The binding site on this DUF1569 domain-containing protein, from the Bacteroidota/Chlorobiota group, posed a mixed chemical problem. Aromatic and aliphatic side chains lay beside lysines, an arginine and several histidines, so a binder had to cover nonpolar surface while accommodating charged and hydrogen-bonding groups. Every structure and outcome described here was computed, and no affinity was measured.

Target sequence: MKNLLNAAVNKEIIDRLNSLTPSSQAQWGKMDVAQMLAHCQVPMQVAVGEVKLKKGWIGIFFGRLVKKQLMSDKPLKRGLPTDKSFLVVDQRDFDVEKEKLAVLINHFVAKGPMGISKNPHPIFGDMTPDEWGYLAWKHLDHHLTQFGA

Starting minibinder, 72 residues: SDEEYEAFLEEQLEEIGKENANEYYEENLESPQIKEILRVTIILNAGVEYSDVEGLSAEELLDILTRLLAGV

In silico complex, binder last:
């Protein structure tokens, strides 16, 4: 199980992020690369405690079930709808959004296992450092793959 | 409408109880009742139409929910 808190895993993700260009093309979905980079910032902001999300109906009915599936080896399905609150439809600057995402990834690693483990997921509740690290990796891996990285 | 969908979910929560909802739904995922709860939850979160989720299996509905939360 990949963990973004692991130095080798983190380096791989940063290298993939740096391989993107403003002209990188989506293999699925409607976002351009700069919009995808902005989209990826919200889960990282939640992980480091900068953004609070409400639990919502998903957390109430399906929080445990969805967490169980997210922590499995099953890849995220491609081309499915995104939550309305996380859609990025406006024009974004590639260099600005890439730098913001890189800073958030570094902040996540800097908080480390002890800092991250004190921060419950708004929907999933208590999370181990390994669960946070896997969730963060899985989401970034999905969108980097979306753009051929 | 969203108000009707919200009322539906409130009724389901009241019937089953908040603390037991997750375990009950995991064991009954294929039931028509649980599939309807899955559909309504997706509609409210993703802003899709009922027709977009009407014919989907419980597995497909769960995949959509998981994808929605992974984007969090």
């Amino acid at each position: 199980m990949k963990n973004l808190l692991n130095a080798a895993v983190n380096k791989e993700i940063i290298d993939r992020l740096n391989s993107l260009t403003p002209s990188s093309q989506a293999q699925w979905g409607k976002m351009d690369v700069a919009q995808m980079l902005a989209h990826c910032q919200v889960p990282m902001q939640v992980a480091v405690g900068e953004v609070k999300l409400k639990k919502g109906w998903i957390g109430i009915f399906f929080g445990r079930l969805v967490k169980k599936q997210l922590m499995s080896d099953k890849p995220l399905k491609r081309g499915l709808p995104t939550d309305k609150s996380f859609l990025v439809v406006d024009q974004r600057d590639f260099d600005v959004e890439k730098e913001k995402l890189a800073v958030l990834i570094n902040h996540f690693v800097a908080k480390g296992p002890m800092g991250i483990s004190k921060n419950p997921h708004p929907i999933f509740g208590d999370m181990t450092p390994d669960e946070w690290g896997y969730l963060a990796w899985k989401h970034l891996d999905h969108h980097l793959t979306q753009f051929g990285a | 409408s969203d108000e009707e969908y919200e009322a539906f979910l409130e009724e389901q929560l009241e019937e089953i109880g908040k603390e037991n909802a997750n375990e009950y739904y995991e064991e009954n995922l294929e039931s028509p009742q649980i599939k309807e709860i899955l559909r309504v939850t997706i509609i409210l979160n993703a802003g899709v139409e009922y027709s977009d989720v009407e014919g989907l299996s419980a597995e497909e509905l769960l995949d959509i929910l998981t994808r929605l939360l992974a984007g969090v």

In the starting model, binder helices 1 to 3 gathered around target W57, F61 and F62. Helix 4 ran past target V66, Q69 and L70 and the loop bearing target K77 and L80, ending near target H139. Each mutant was compared with the working design, the best-ranked sequence up to that point.

R67N, in helix 4, was predicted to be advantageous. The arginine had rested against target L80, whereas the asparagine formed a hydrogen bond to the backbone of target K77. A short, neutral amide may have suited this lysine-bearing loop better than a long cation, although contacts also shifted around binder helix 1. The mutant became the working design.

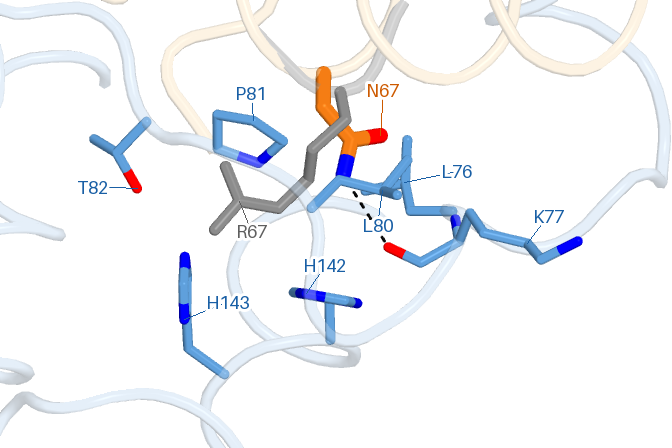
R67N, with the old side chain in gray, the new one in orange and target residues, including K77, L80 and P81, in blue. In every panel, a dashed line is a polar contact in that particular model; the text counts only contacts that most of the models share.

G71S, in the C-terminal tail, was predicted to be damaging and was discarded. The glycine backbone had formed hydrogen bonds to target H39 and H139. Serine lost both and only grazed those histidines and nearby target V42, P43 and F86. Glycine can adopt backbone conformations that are costly for other residues, which may have helped the tail settle here.

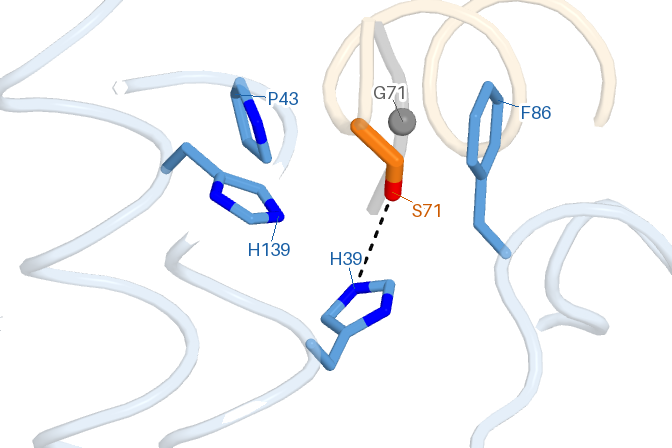
G71S beside target H39, P43, F86 and H139.

The helix 4 pair N67H/A70L was also predicted to be damaging. Histidine kept the hydrogen bond to the target K77 backbone and added packing against target L76, K77 and L80. At binder position 70, alanine had touched target L70, and leucine reached further to target L76, L135 and H139. These added contacts did not explain the decline, and neither edit could be blamed alone. The binder retained N67 and A70.

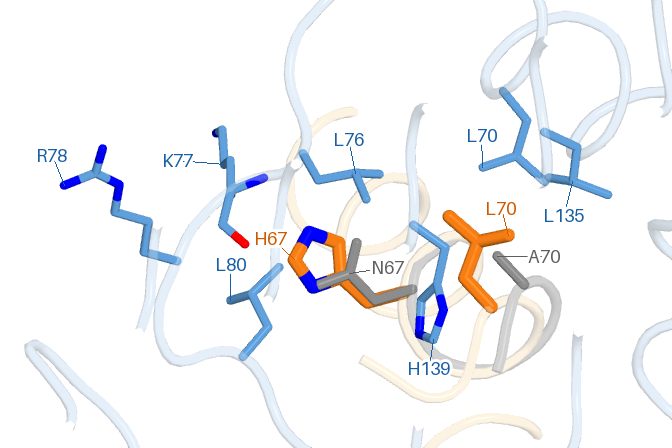
N67H/A70L among target L70, L76, K77, L80, L135 and H139.

E26D/L29E, in helix 2 and the following loop, was predicted to be tolerated, leaving the ranking about the same. The shorter aspartate lost the salt bridge to target K68 and most of the contact with target L65. Binder L29 had only brushed that leucine, and glutamate found no steady partner. The salt bridge therefore appeared dispensable, but neither edit was carried forward.

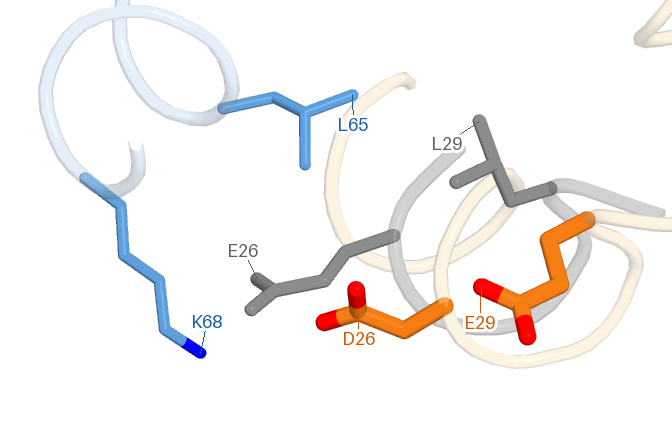
E26D/L29E near target L65 and K68.

In helix 3, L38Q was predicted to be advantageous and entered the working design. Both side chains lay against target F62, as glutamine can through its methylene groups despite its polar tip. Elsewhere, binder E6 regained a hydrogen bond to target W57 and binder L9 moved from target I58 to F61, while helix 2 lost some contact with target F61. The local packing did not account for the gain, which may have reflected this wider adjustment.

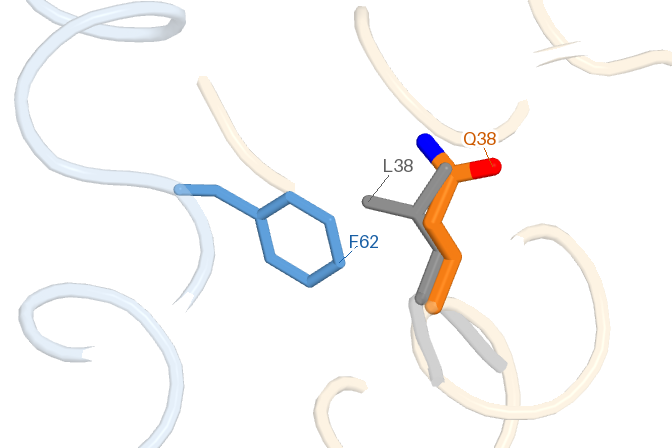
L38Q against target F62.

The loop edit L29A was predicted to be tolerated, with no appreciable change. In the working design, binder L29 now packed against target L65, and alanine gave up that contact. As with the earlier glutamate, the result suggested that this loop position contributed little. Leucine stayed.

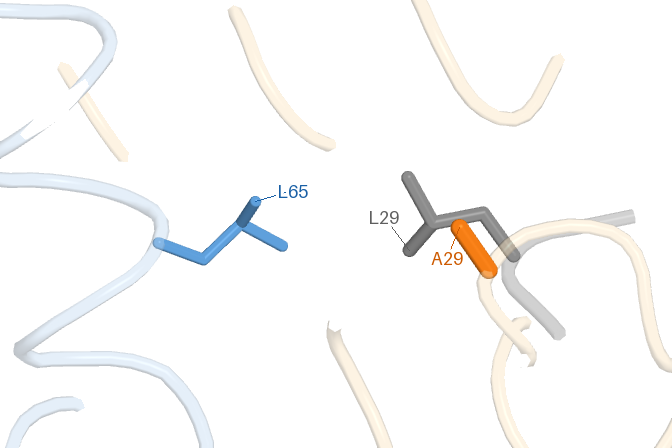
L29A near target L65.

For L62M/L68P, both in helix 4, the predicted effect was severely damaging. Binder L62 had packed against target L65 and Q69, and binder L68 against target I58, T82 and D83. The mutant could not be placed reliably on the target, so its contacts were unknown. Proline lacks the amide hydrogen needed for helical hydrogen bonding, making a disrupted helix a plausible cause, but the edits were not tested separately. Both were dropped.

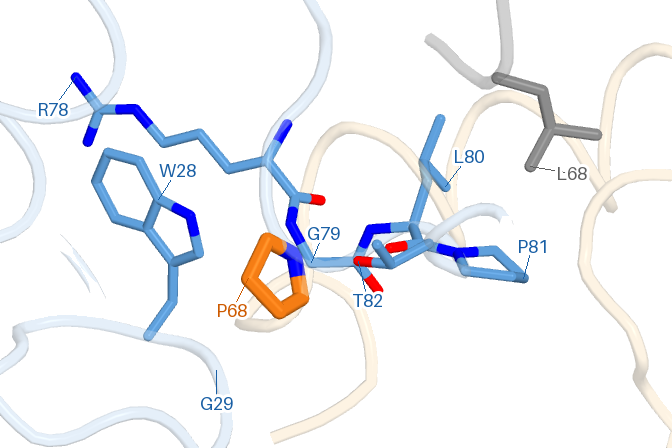
L68P, with the mutant laid onto the earlier design's pose, near target L80, P81 and T82.

E26A, in helix 2, was predicted to be tolerated, without a gain that would carry it forward. Alanine removed the salt bridge to target K68 and scarcely reached target L65, against which the glutamate had packed. This single edit supported the inference from E26D/L29E. Exposed ion pairs often contribute little because water solvates the separated charges well.

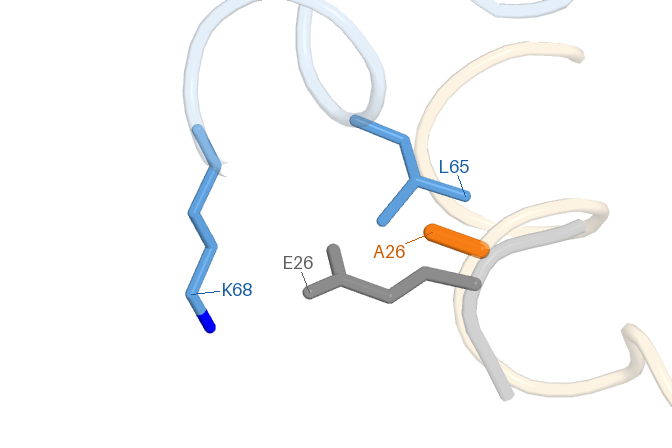
E26A near target L65 and K68.

N22D/N67S, spanning helices 2 and 4, was likewise predicted to be tolerated. Binder N22 had formed hydrogen bonds to the backbone of target I60, G63 and R64. Aspartate, which lacks the amide donor, kept only the packing against target R64. Serine at binder position 67 still touched target L80 but lost the bond to the target K77 backbone. Neither set of hydrogen bonds seemed essential, although opposing effects of the two edits could have cancelled. The working design was unchanged.

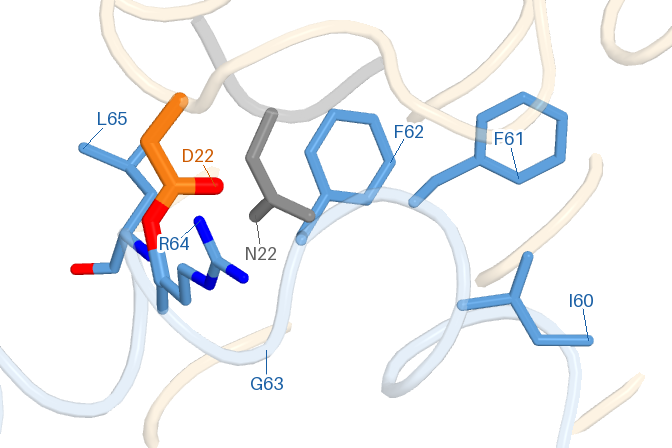
N22D beside target I60, G63 and R64.

At the binder's C terminus, V72M was predicted to be damaging and was set aside. Valine had packed against target L76, H139, H142 and H143, with a hydrogen bond from its backbone to target T82. Methionine preserved all of these and added a backbone hydrogen bond to target H39, so the contacts offered no explanation for the poorer ranking.

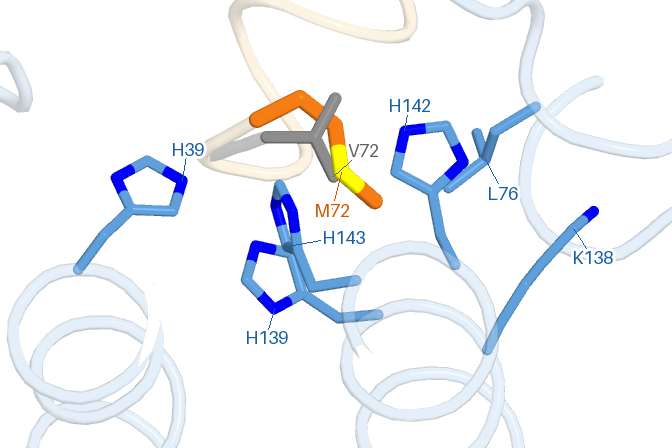
V72M among target H39, L76, H139, H142 and H143.

Combining edits in helices 2 and 4, N22D/L69A was predicted to be advantageous. Aspartate again gave up the hydrogen bonds to the target backbone while staying against target R64. Alanine at binder position 69 lost target I58 but still met target V66, I123 and F124. Nearby, binder T66 gained packing against target Q69, and the binder V72 backbone bonded to target H39. The smaller side chain may have let the end of helix 4 seat more comfortably, though L69A was never tested alone. Both edits were carried forward.

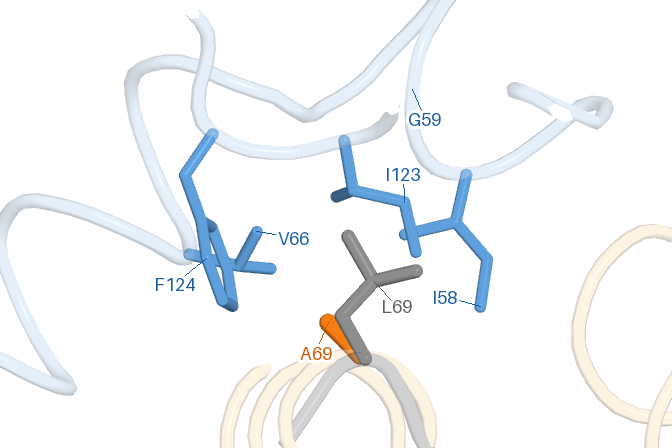
L69A facing target I58, V66, I123 and F124.

E6H/Y25A, in helices 1 and 2, was predicted to be advantageous as well, and both edits joined the working design. Histidine reproduced the glutamate's hydrogen bond and packing with target W57. Binder Y25 had contacted target F61 and F62, whereas alanine touched only F62. Binder L62 also recovered contact with target L65, while binder Q12 lost target F61. Reduced crowding at the phenylalanines or a better partner for the tryptophan could have contributed, but the pair did not distinguish these possibilities.

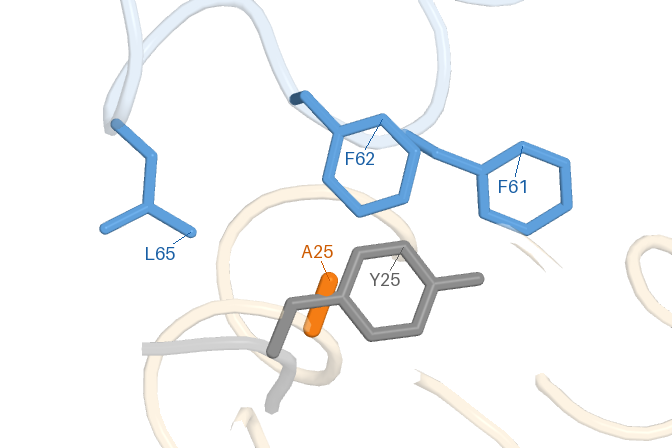
Y25A beside target F61, F62 and L65.

Near the start of helix 1, D2L was predicted to be tolerated and essentially neutral. Aspartate had made only glancing contact with target K84, and leucine had no persistent contact with the target. The position appeared too peripheral for a hydrophobic side chain to help, and the edit was not kept.

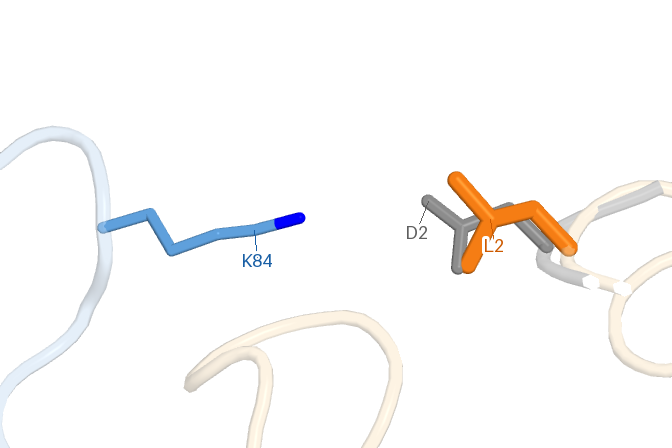
D2L near target K84.

E26F/G71L, in helix 2 and the tail, was predicted to be damaging. Phenylalanine exchanged salt bridges with target R64 and K68 for packing against target F61 and F62, and helix 1 rearranged around target W57. Leucine at binder position 71 retained the backbone hydrogen bonds to target H39 and H139 and added contacts with target P43, L53 and F86. Preserving those bonds was thus not enough to protect this mutant, although either edit could have caused the decline. Neither was adopted.

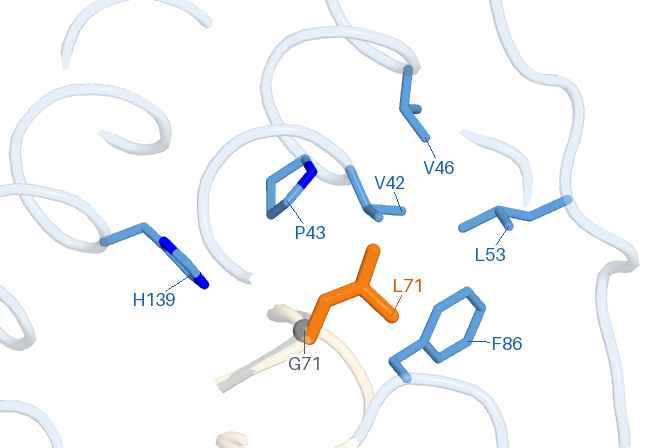
G71L among target P43, L53, F86 and H139.

When V72M was applied to the updated working design, it was predicted to be tolerated, with no clear change in rank. Methionine kept the valine's backbone hydrogen bonds to target H39 and T82 and its packing against target L76 and H142, and also reached target H139 and H143. The contrast with the earlier result suggested a dependence on the surrounding sequence. The longer side chain helped in neither setting, and valine remained.

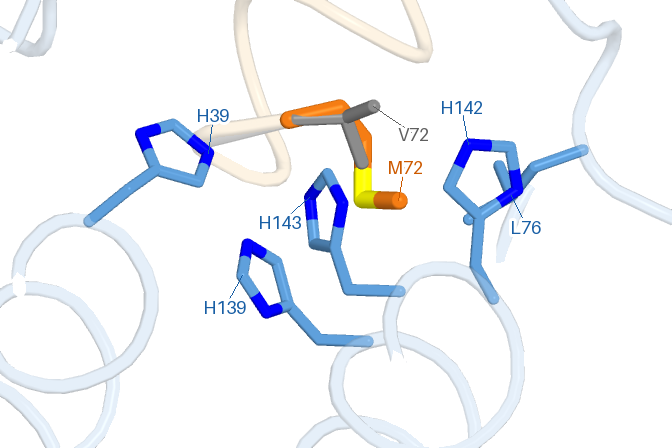
V72M beside target H39, L76, H139, H142 and H143.

Q38R/V72Y, in helix 3 and the tail, was predicted to be severely damaging and was rejected. Arginine maintained the glutamine's contact with target F62. Tyrosine, however, lost the backbone hydrogen bonds to target H39 and T82 and the packing against target L76 and H142, merely skimming target H39 and H139. The bulky ring may have displaced the tail, though a cost from the new positive charge could not be excluded.

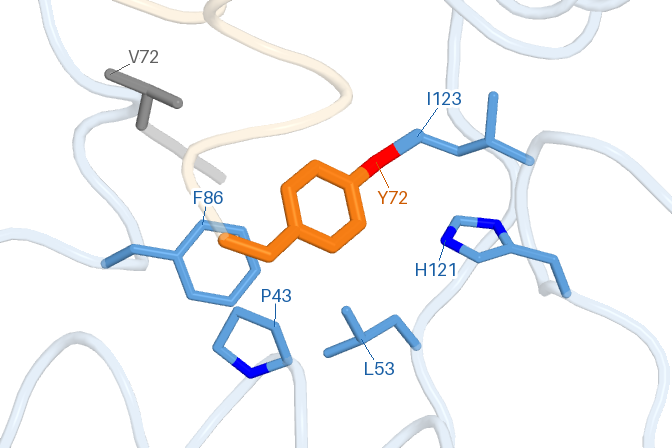
V72Y, with the old binder laid onto the new pose, near target P43, L53, F86, H121 and I123.

The prediction for I16Y/G71T, in helix 1 and the tail, was that it would be damaging. Both isoleucine and tyrosine at binder position 16 made only marginal contact with target F61. Threonine packed against target H39 and F86 but lost the glycine's backbone hydrogen bonds to target H39 and H139, while neighboring binder V72 lost its hold on target L76 and T82. The resemblance to G71S pointed to the tail as the likelier cause, without isolating it. The working design stood.

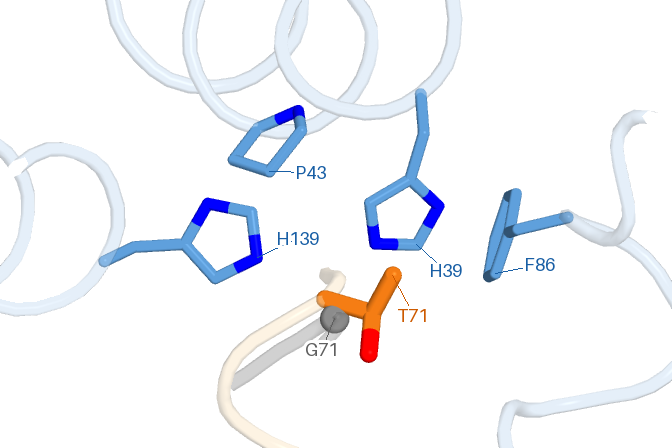
G71T beside target H39, P43, F86 and H139.

The best design overall carried E6H/N22D/Y25A/L38Q/R67N/L69A. It ranked far above the starting sequence, and its interface was predicted with confidence.

Final sequence: SDEEYHAFLEEQLEEIGKENADEYAEENLESPQIKEIQRVTIILNAGVEYSDVEGLSAEELLDILTNLAAGV

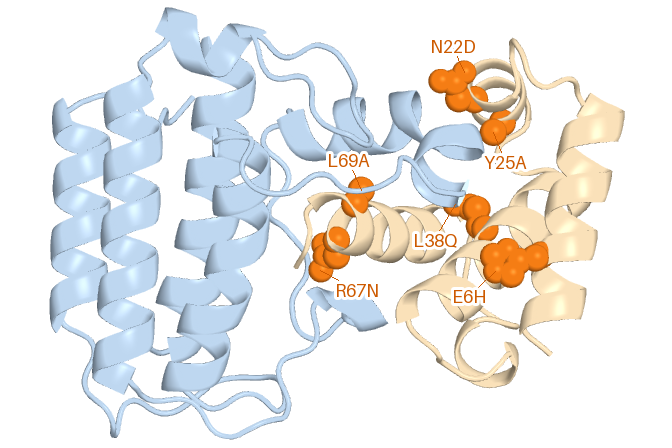
The final complex, with the target in pale blue, the binder in pale orange and side chains that differ from the start as orange spheres.

Taken together, the predictions favored a binder that covered target W57, I58, F61 and F62 with mostly nonpolar side chains, supplied by binder L9, L13, A21, I34, I37, T41 and L65. Around that patch they favored glutamine at binder position 38, and histidine at 6 together with alanine at 25. Helix 4 carried much of the remaining interface: binder L62, I64, T66 and L68 provided packing, while the acidic E59 and D63 paired with the target's loop lysines. Most of these packing and charged positions were never varied, so their roles rested on the models alone.

Toward the C terminus, the predictions favored a short polar residue at binder position 67, alanine at 69 (tested with aspartate at 22), alanine at 70, and a G71–V72 tail whose backbone bonded to target H39, T82 and H139. Binder positions 2 and 29 were permissive, and position 26 accepted smaller residues. The changes to avoid were replacing binder G71, enlarging V72 and, on the evidence of paired edits, placing proline within helix 4 or adding bulk at its end. At this site, larger side chains that made extra contacts repeatedly failed to improve predicted binding.